# Nanobody substitutions at an interface with dihydroneopterin aldolase

The target is dihydroneopterin aldolase from Verrucomicrobiota.

Target sequence: MTDTIEIRKLRVTTHIGVPDEERAAPQELLLSIVMTPQASFRHLGDDIAQTVDYYAVSLELEALAAEKPRKLIETLAADVADHLLSHHPLRRVDVLVEKFILPNTECVAVRTVREKVA

Starting nanobody, numbered sequentially along the chain: QVQLQESGGGLVQAGGSLRLSCTYSGQTDSIALLGWFRQAPGKERETVATILTIYDSTQYADAVKGRFTISRDNAKDTVYLEMNSLKPEDTAVYYCASVEAPRGEPVKLNWGQGTQVTVSS

Predicted starting complex, target first:
């Protein structure tokens, strides 16, 4: 059995896009994260210090998106995954980034699934 | 606006210890997260350690876990980074940062000027 913690549709504001003019203005993206912790939920002792703190994660991801401009949403997805795996006790992350730029679709999305090397 | 001022950087030998301090001031009531970041020459800035203001929960980069401790003294509006067992790869400019999370608005990042930490082999 694999326990997961999810953050769904976290709104982040960032400067993103290949064209310079697009990247100069802020855009709202949505991040959806599925995190697989190293520890089972049954072994947490009801102690926040023993789990992945999703409030901390949400603030970290908003800050990571706001910190610097990027051209590609793939880069943001990779940076989010790298950050989560190197700062929280996770075995796997599934990162979905949604961008609302094309007129004839609901969104463009990229997804990366990363696992911590044992 | 939040203002941040770091102090405590310097030169130290490998295996040594150093304590960084960061005083924050201004409109601090919406600060949700305080943290230390670092940037080594030719590298991107990375998160080192963070602390939530609501219940002082801490997070650490894997590279510093067990060696560095973030803490804060709310009475002094100061956040600290205690760095032990320092290694040459810890050499970087260390920045204090705040994340304000005002309701219904994008987060705001505020950065200090940075303080140099140099760890000699």
């Amino acid at each position: 059995m694999t326990d997961t913690i999810e953050i769904r549709k976290l709104r982040v504001t960032t400067h993103i896009g290949v064209p310079d003019e697009e990247r100069a203005a802020p855009q709202e993206l949505l991040l959806s994260i599925v995190m697989t912790p190293q520890a089972s939920f049954r072994h947490l002792g009801d102690d926040i210090a023993q789990t992945v703190d999703y409030y901390a994660v949400s603030l970290e991801l908003e800050a990571l998106a706001a910190e610097k401009p990027r051209k590609l949403i793939e880069t943001l997805a990779a940076d989010v995954a790298d950050h989560l795996l190197s700062h929280h006790p996770l075995r796997r992350v599934d990162v979905l980034v949604e961008k609302f730029i094309l007129p004839n679709t609901e969104c463009v999305a990229v997804r990366t699934v990363r696992e911590k090397v044992a | 606006q939040v203002q941040l001022q770091e102090s405590g950087g310097g030169l130290v030998q490998a295996g040594g210890s150093l304590r960084l301090s960061c005083t924050y001031s201004g409109q601090t009531d919406s600060i949700a997260l305080l943290g230390w970041f670092r940037q080594a020459p030719g590298k991107e800035r990375e998160t080192v350690a963070t602390i939530l203001t609501i219940y002082d929960s801490t997070q650490y980069a894997d590279a510093v876990k067990g060696r560095f401790t973030i803490s804060r003294d709310n009475a002094k509006d100061t956040v600290y980074l205690e760095m032990n067992s320092l290694k040459p790869e810890d050499t970087a400019v260390y920045y204090c940062a705040s994340v304000e999370a005002p309701r219904g608005e994008p987060v705001k990042l505020n950065w200090g000027q940075g303080t140099q930490v140099t760890v000699s082999s």

All structures and effects on binding described here are computed, not measured.

## The CDR loops and the target's Tyr55–Glu67 stretch

The first variant is Leu33→Ile/Leu52→Pro/Leu109→Ile. In the starting nanobody, Leu33 of CDR1 rests on target Leu59, Leu52 of CDR2 on target Tyr55 and Ala56, and Leu109 of CDR3 on target Ala63 and Glu67. The variant scores far below the start and yields no reliable pose. Three hydrophobic contacts change shape at once, and proline also constrains the backbone, so no single substitution can be blamed.

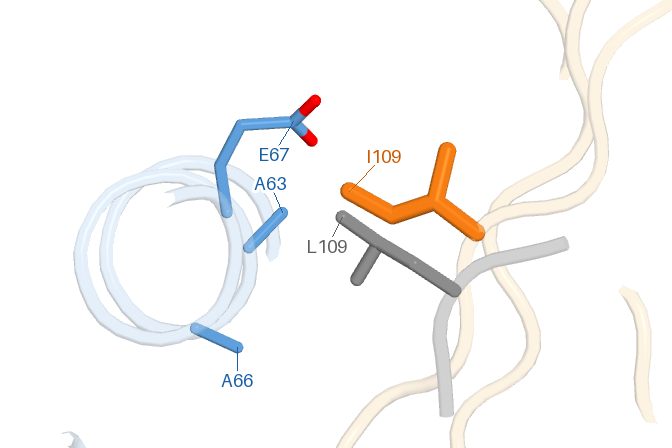
Leu109→Ile beside target Ala63, Ala66 and Glu67, with the old side chain in gray, the new one in orange and target residues in blue. Here and below, any dashes link polar atoms that lie close in one sampled model; the description keeps to bonds found in a majority of the models.

Val107→Ala shortens a CDR3 side chain that lies against target Glu62. This variant is predicted to bind much more weakly than the start, and it cannot be placed on the target with confidence. A lone methyl group probably fills too little of the space that valine occupies.

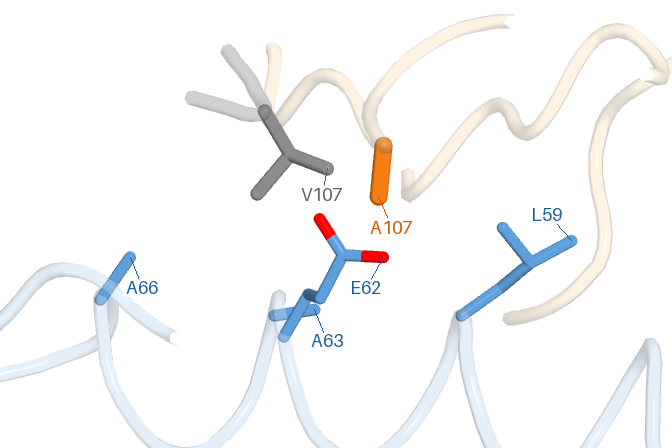
Val107→Ala with target Leu59, Glu62, Ala63 and Ala66.

Ala101→Ser adds a hydroxyl to a CDR3 residue that only grazes target Leu59. The variant ranks higher than the start and becomes the running best. Serine makes the same marginal contact, so the contacts do not explain the gain.

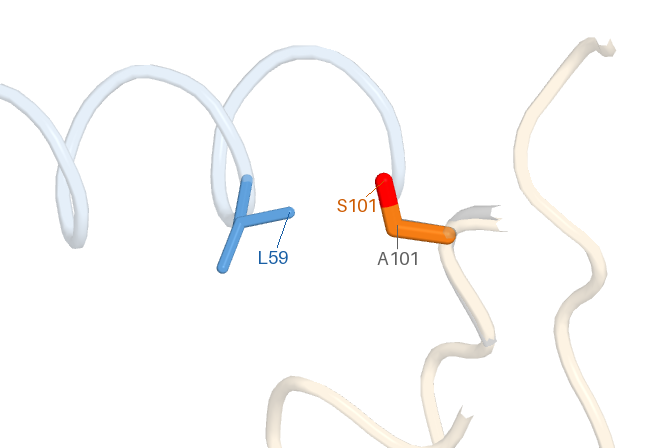
Ala101→Ser beside target Leu59.

## CDR2 and the hydrophobic contacts

Leu52→Tyr/Tyr55→Asn/Ser57→Asn alters much of CDR2. Binder Leu52 sits against target Tyr55 and Ala56, while binder Tyr55 and Ser57 both hydrogen-bond to target Asp53. The modelled interface deteriorates sharply, leaving no dependable pose. Crowding at position 52 and loss of the ring at position 55 are both plausible causes, but this variant cannot separate them.

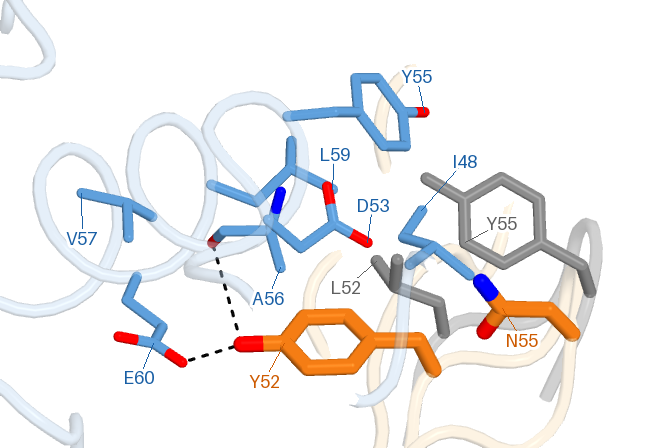
Leu52→Tyr and Tyr55→Asn with target residues including Ile48, Asp53, Tyr55, Ala56 and Leu59.

Leu109→Ile, now on its own, reshapes the CDR3 side chain that touches target Ala63 and Glu67. It scores about level with the running best and is not retained. Isoleucine keeps the contact with Ala63 and trades Glu67 for Ala66, apparently an even exchange between hydrophobes of equal size. This suggests that the first variant suffered mainly from its changes at position 33 or 52.

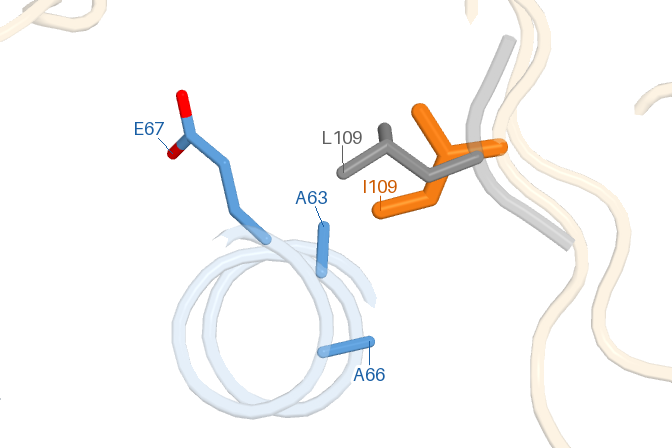
Leu109→Ile with target Ala63, Ala66 and Glu67.

Val107→Ser places a small polar residue where the binder's valine meets target Glu62. The variant comes out far behind in the prediction, with no trustworthy placement. A hydroxyl could in principle bond to glutamate, but the result mirrors that of alanine and suggests that valine's nonpolar bulk matters more.

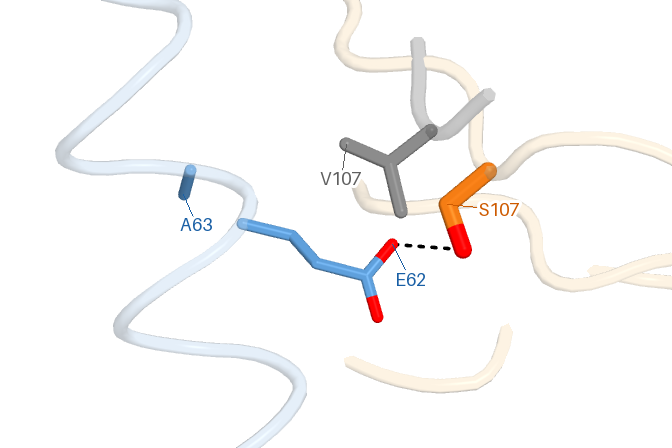
Val107→Ser with target Glu62 and Ala63.

Leu33→Phe introduces an aromatic ring at the CDR1 contact with target Leu59. It ranks far lower than the running best, and its position on the target is uncertain. Phenylalanine is as nonpolar as leucine, so the likely problem is shape: a broad, rigid ring may not fit against this helix.

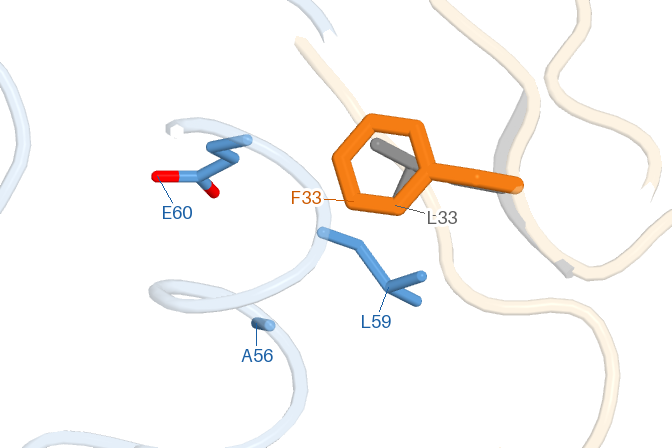
Leu33→Phe, overlaid on the earlier design's pose, with target Ala56, Leu59 and Glu60.

The next variant is Tyr55→Lys/Val99→Met/Val107→Arg. Binder Tyr55 lies against and hydrogen-bonds to target Asp53, Val99 of CDR3 brushes target Leu59 and Ala63, and Val107 contacts target Glu62. Predicted binding is much weaker, and no credible pose emerges. Lysine and arginine might have paired with the two acidic residues, but charge complementarity does not appear to make up for the combined changes in shape.

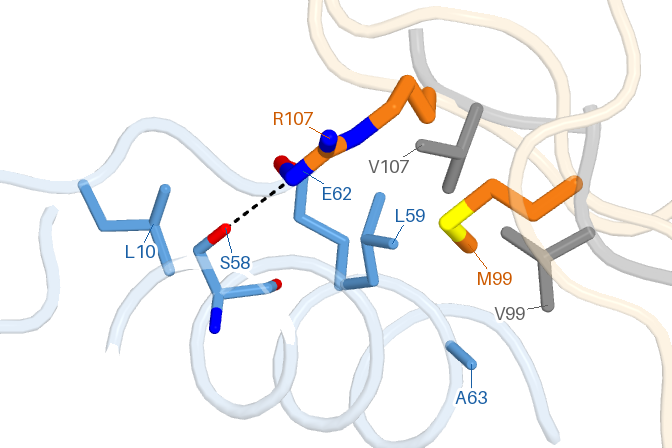
Val107→Arg and Val99→Met with target Leu10, Ser58, Leu59, Glu62 and Ala63.

## CDR1 and the surface around target Asp53

Ala32→Asn gives an amide to a CDR1 residue that rests on target Leu59. The modelled interface improves, and this variant, which also carries Ser101, becomes the running best. Asn32 keeps the Leu59 contact and adds a hydrogen bond to target Tyr55. Elsewhere, binder Ser101 now hydrogen-bonds to target Glu62, and binder Gln59 reaches target Ala56. The gain probably reflects polar bonds added around an intact hydrophobic contact.

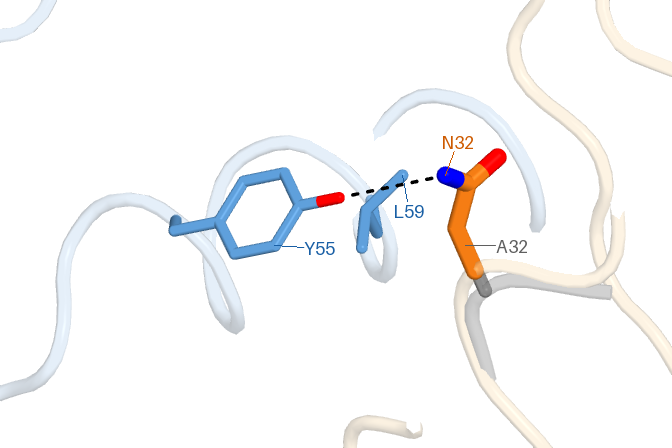
Ala32→Asn with target Tyr55 and Leu59.

Ser57→Lys replaces the CDR2 serine that hydrogen-bonds to target Asp53. The ranking is essentially unchanged, and the running best keeps its serine. Lysine loses the hydrogen bond and instead lies along target Ile48, Ala49 and Asp53, without forming a salt bridge. Binder Tyr55 gains contact with Ile48, while binder Gln59 leaves target Ala56 and bonds to the backbone of target His87. These gains and losses seem to cancel.

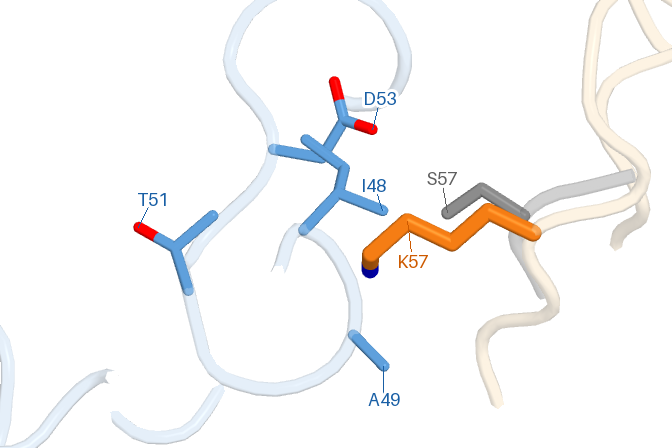
Ser57→Lys with target Ile48, Ala49, Thr51 and Asp53.

Val107→His puts an imidazole ring at the CDR3 contact with target Glu62. The variant scores far below the running best and has no well-defined pose. A larger, polar residue thus fares as poorly as the smaller ones, which points to a site that needs valine's compact, nonpolar shape.

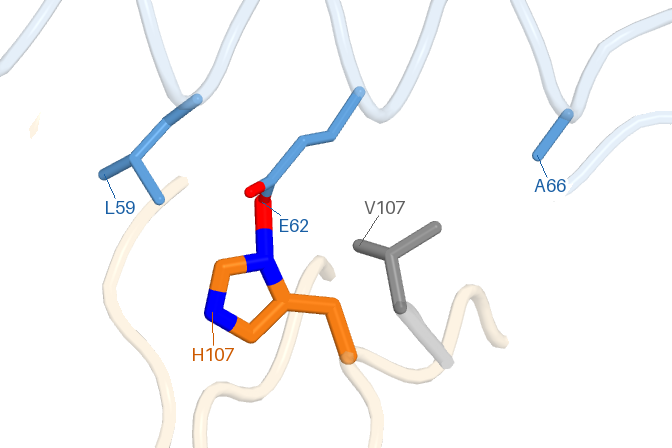
Val107→His with target Leu59, Glu62 and Ala66.

Ser57→Asn/Pro106→Leu/Val107→Ile changes the binder's hydrogen bond to target Asp53 and its CDR3 contacts with target Thr13 and Glu62, respectively. It ranks much lower, again without a reliable placement. Isoleucine is only one carbon larger than valine, but removing the adjacent proline may also loosen the loop, and the effects cannot be disentangled.

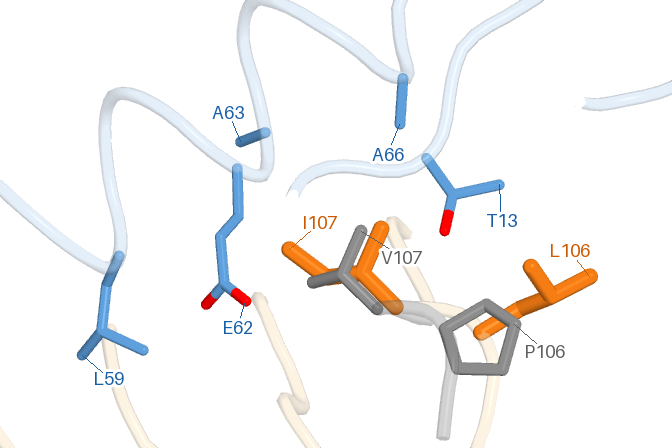
Val107→Ile and Pro106→Leu with target Thr13, Leu59, Glu62, Ala63 and Ala66.

Leu33→Met/Ile54→Glu/Ser57→Lys spans CDR1 and CDR2. Binder Leu33 touches target Leu59, Ile54 leans on target Tyr55, and Ser57 bonds to target Asp53. This variant is predicted to bind more tightly, and all three substitutions pass into the running best.

Met33 holds on to target Leu59 and extends to Glu60, whereas Glu54 makes only faint contact with target Tyr55. Lys57 again lies along target Ile48, Ala49 and Asp53. The binder's Tyr55 now meets the target's Tyr55, and binder Gln59 exchanges target Ala56 for a hydrogen bond to the His87 backbone. Since Lys57 alone made little difference, the gain probably involves Met33, Glu54 or the combination. Methionine's flexible, unbranched chain may fit where phenylalanine's ring apparently could not.

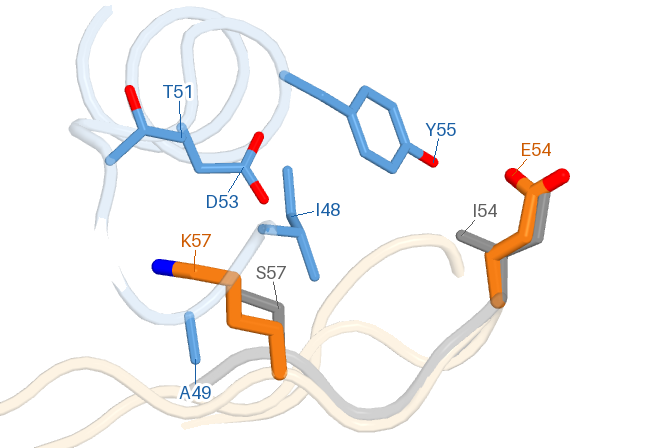
Ser57→Lys and Ile54→Glu with target Ile48, Ala49, Thr51, Asp53 and Tyr55.

## The helical face and the adjoining histidines

Asn32→Asp/Met33→Ile/Val107→Leu alters both CDR1 contacts with target Leu59, including the asparagine that bonds to target Tyr55, along with the CDR3 contact with target Glu62. The variant falls far behind in the prediction, and no convincing complex forms. Aspartate brings negative charge toward an acidic helix, and the other two substitutions change the branching of packed side chains. Any of these could be responsible.

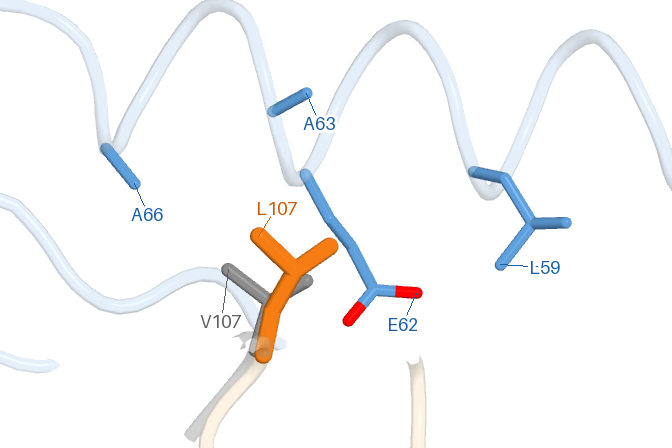
Val107→Leu with target Leu59, Glu62, Ala63 and Ala66.

Leu109→Pro affects a CDR3 residue that, in the running best, covers target Ala63, Ala66 and Glu67. The modelled interface deteriorates severely, and the pose is unresolved. Unlike the tolerated isoleucine, proline has little reach and restricts the backbone, so it probably both uncovers the target's alanines and distorts the loop.

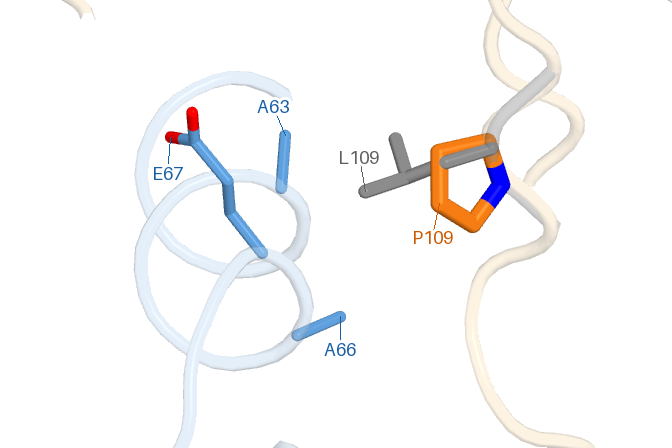
Leu109→Pro, overlaid on the earlier design's pose, with target Ala63, Ala66 and Glu67.

Lys57→Arg/Ser101→Thr/Leu109→Val makes three chemically conservative exchanges. Binder Lys57 runs along target Ile48, Ala49 and Asp53, Ser101 bonds to target Glu62, and Leu109 covers target Ala63, Ala66 and Glu67. The variant scores far below the running best and lacks a dependable pose. Valine may be too short, or arginine or threonine too bulky, but none is tested alone.

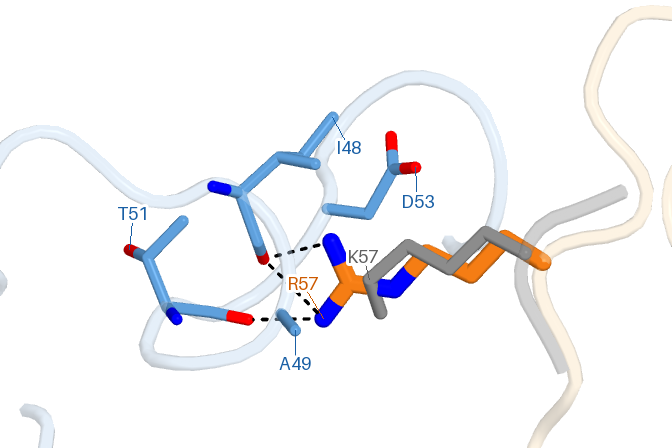
Lys57→Arg with target Ile48, Ala49, Thr51 and Asp53.

Gln59→Phe replaces a CDR2 residue that hydrogen-bonds to the backbone of target His87 and touches target His88. This variant is predicted to bind more weakly and is not carried forward. The ring contacts target Asp53, Ala56 and His88, and binder Lys57 gains a salt bridge to Asp53 and a hydrogen bond to the backbone of target Ile48. These additions apparently do not offset the lost bond to His87, or perhaps the cost of placing a nonpolar ring against a carboxylate.

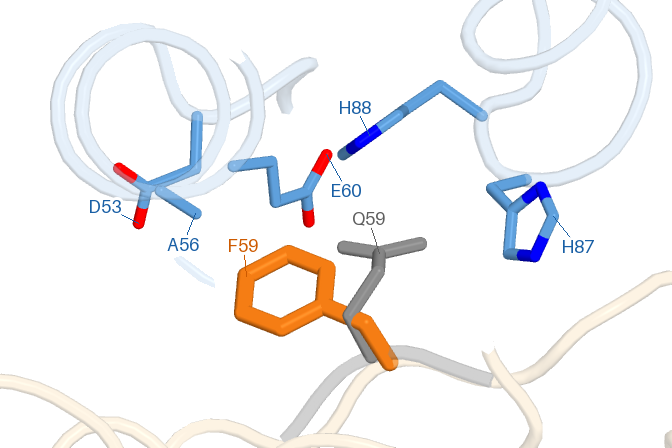
Gln59→Phe with target Asp53, Ala56, Glu60, His87 and His88.

## What the target wants from a binder

The best design overall carries Ala32→Asn/Leu33→Met/Ile54→Glu/Ser57→Lys/Ala101→Ser. It ranks far higher than the starting nanobody, and its interface is predicted with confidence.

Final sequence: QVQLQESGGGLVQAGGSLRLSCTYSGQTDSINMLGWFRQAPGKERETVATILTEYDKTQYADAVKGRFTISRDNAKDTVYLEMNSLKPEDTAVYYCASVESPRGEPVKLNWGQGTQVTVSS

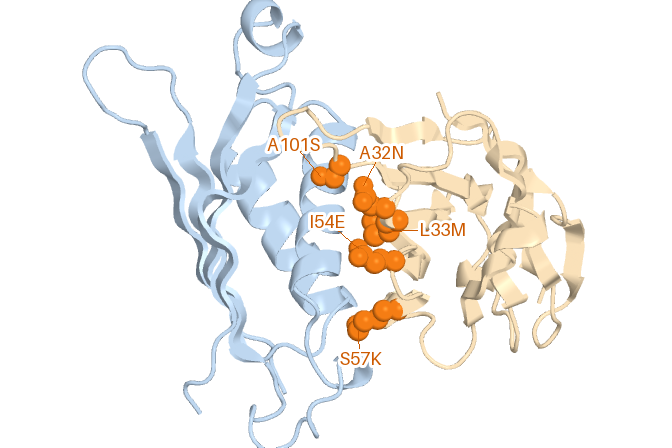
The whole final complex, with the target in pale blue, the binder in pale orange and the side chains that differ from the start as orange spheres.

The predictions favor closely fitted aliphatic side chains along the target's Tyr55–Glu67 helical stretch. Binder Val107, against target Glu62, is the position most clearly shown to be sensitive: alanine, serine and histidine each undo the modelled complex, and other replacements appear only in combinations that also rank far lower. Binder position 109 accepts leucine or isoleucine over target Ala63 and Ala66, and position 33 accepts leucine or methionine against target Leu59. Binder Leu52, Tyr55 and Pro106 are best retained, although they are changed only alongside other residues.

Around these contacts, the predictions favor neutral polar groups: binder Asn32 bonding to target Tyr55, Ser101 to target Glu62, and Gln59 to the backbone of target His87. Binder position 57 takes serine or lysine about equally well, and glutamate is accommodated at position 54.

The nanobody framework also contributes to the modelled interface, though no variant tests it. Its Glu44, Arg45 and Asp62 form salt bridges with target Lys68, Glu67 and Lys116, respectively. Binder Thr47 and Ala61 meet target His87, and binder Trp111 rests on target Glu67.

The predictions argue against replacing binder Val107, placing phenylalanine at binder position 33 or 59, and introducing proline at position 109. They also discourage reshaping several well-packed side chains at once, even by exchanges that look conservative.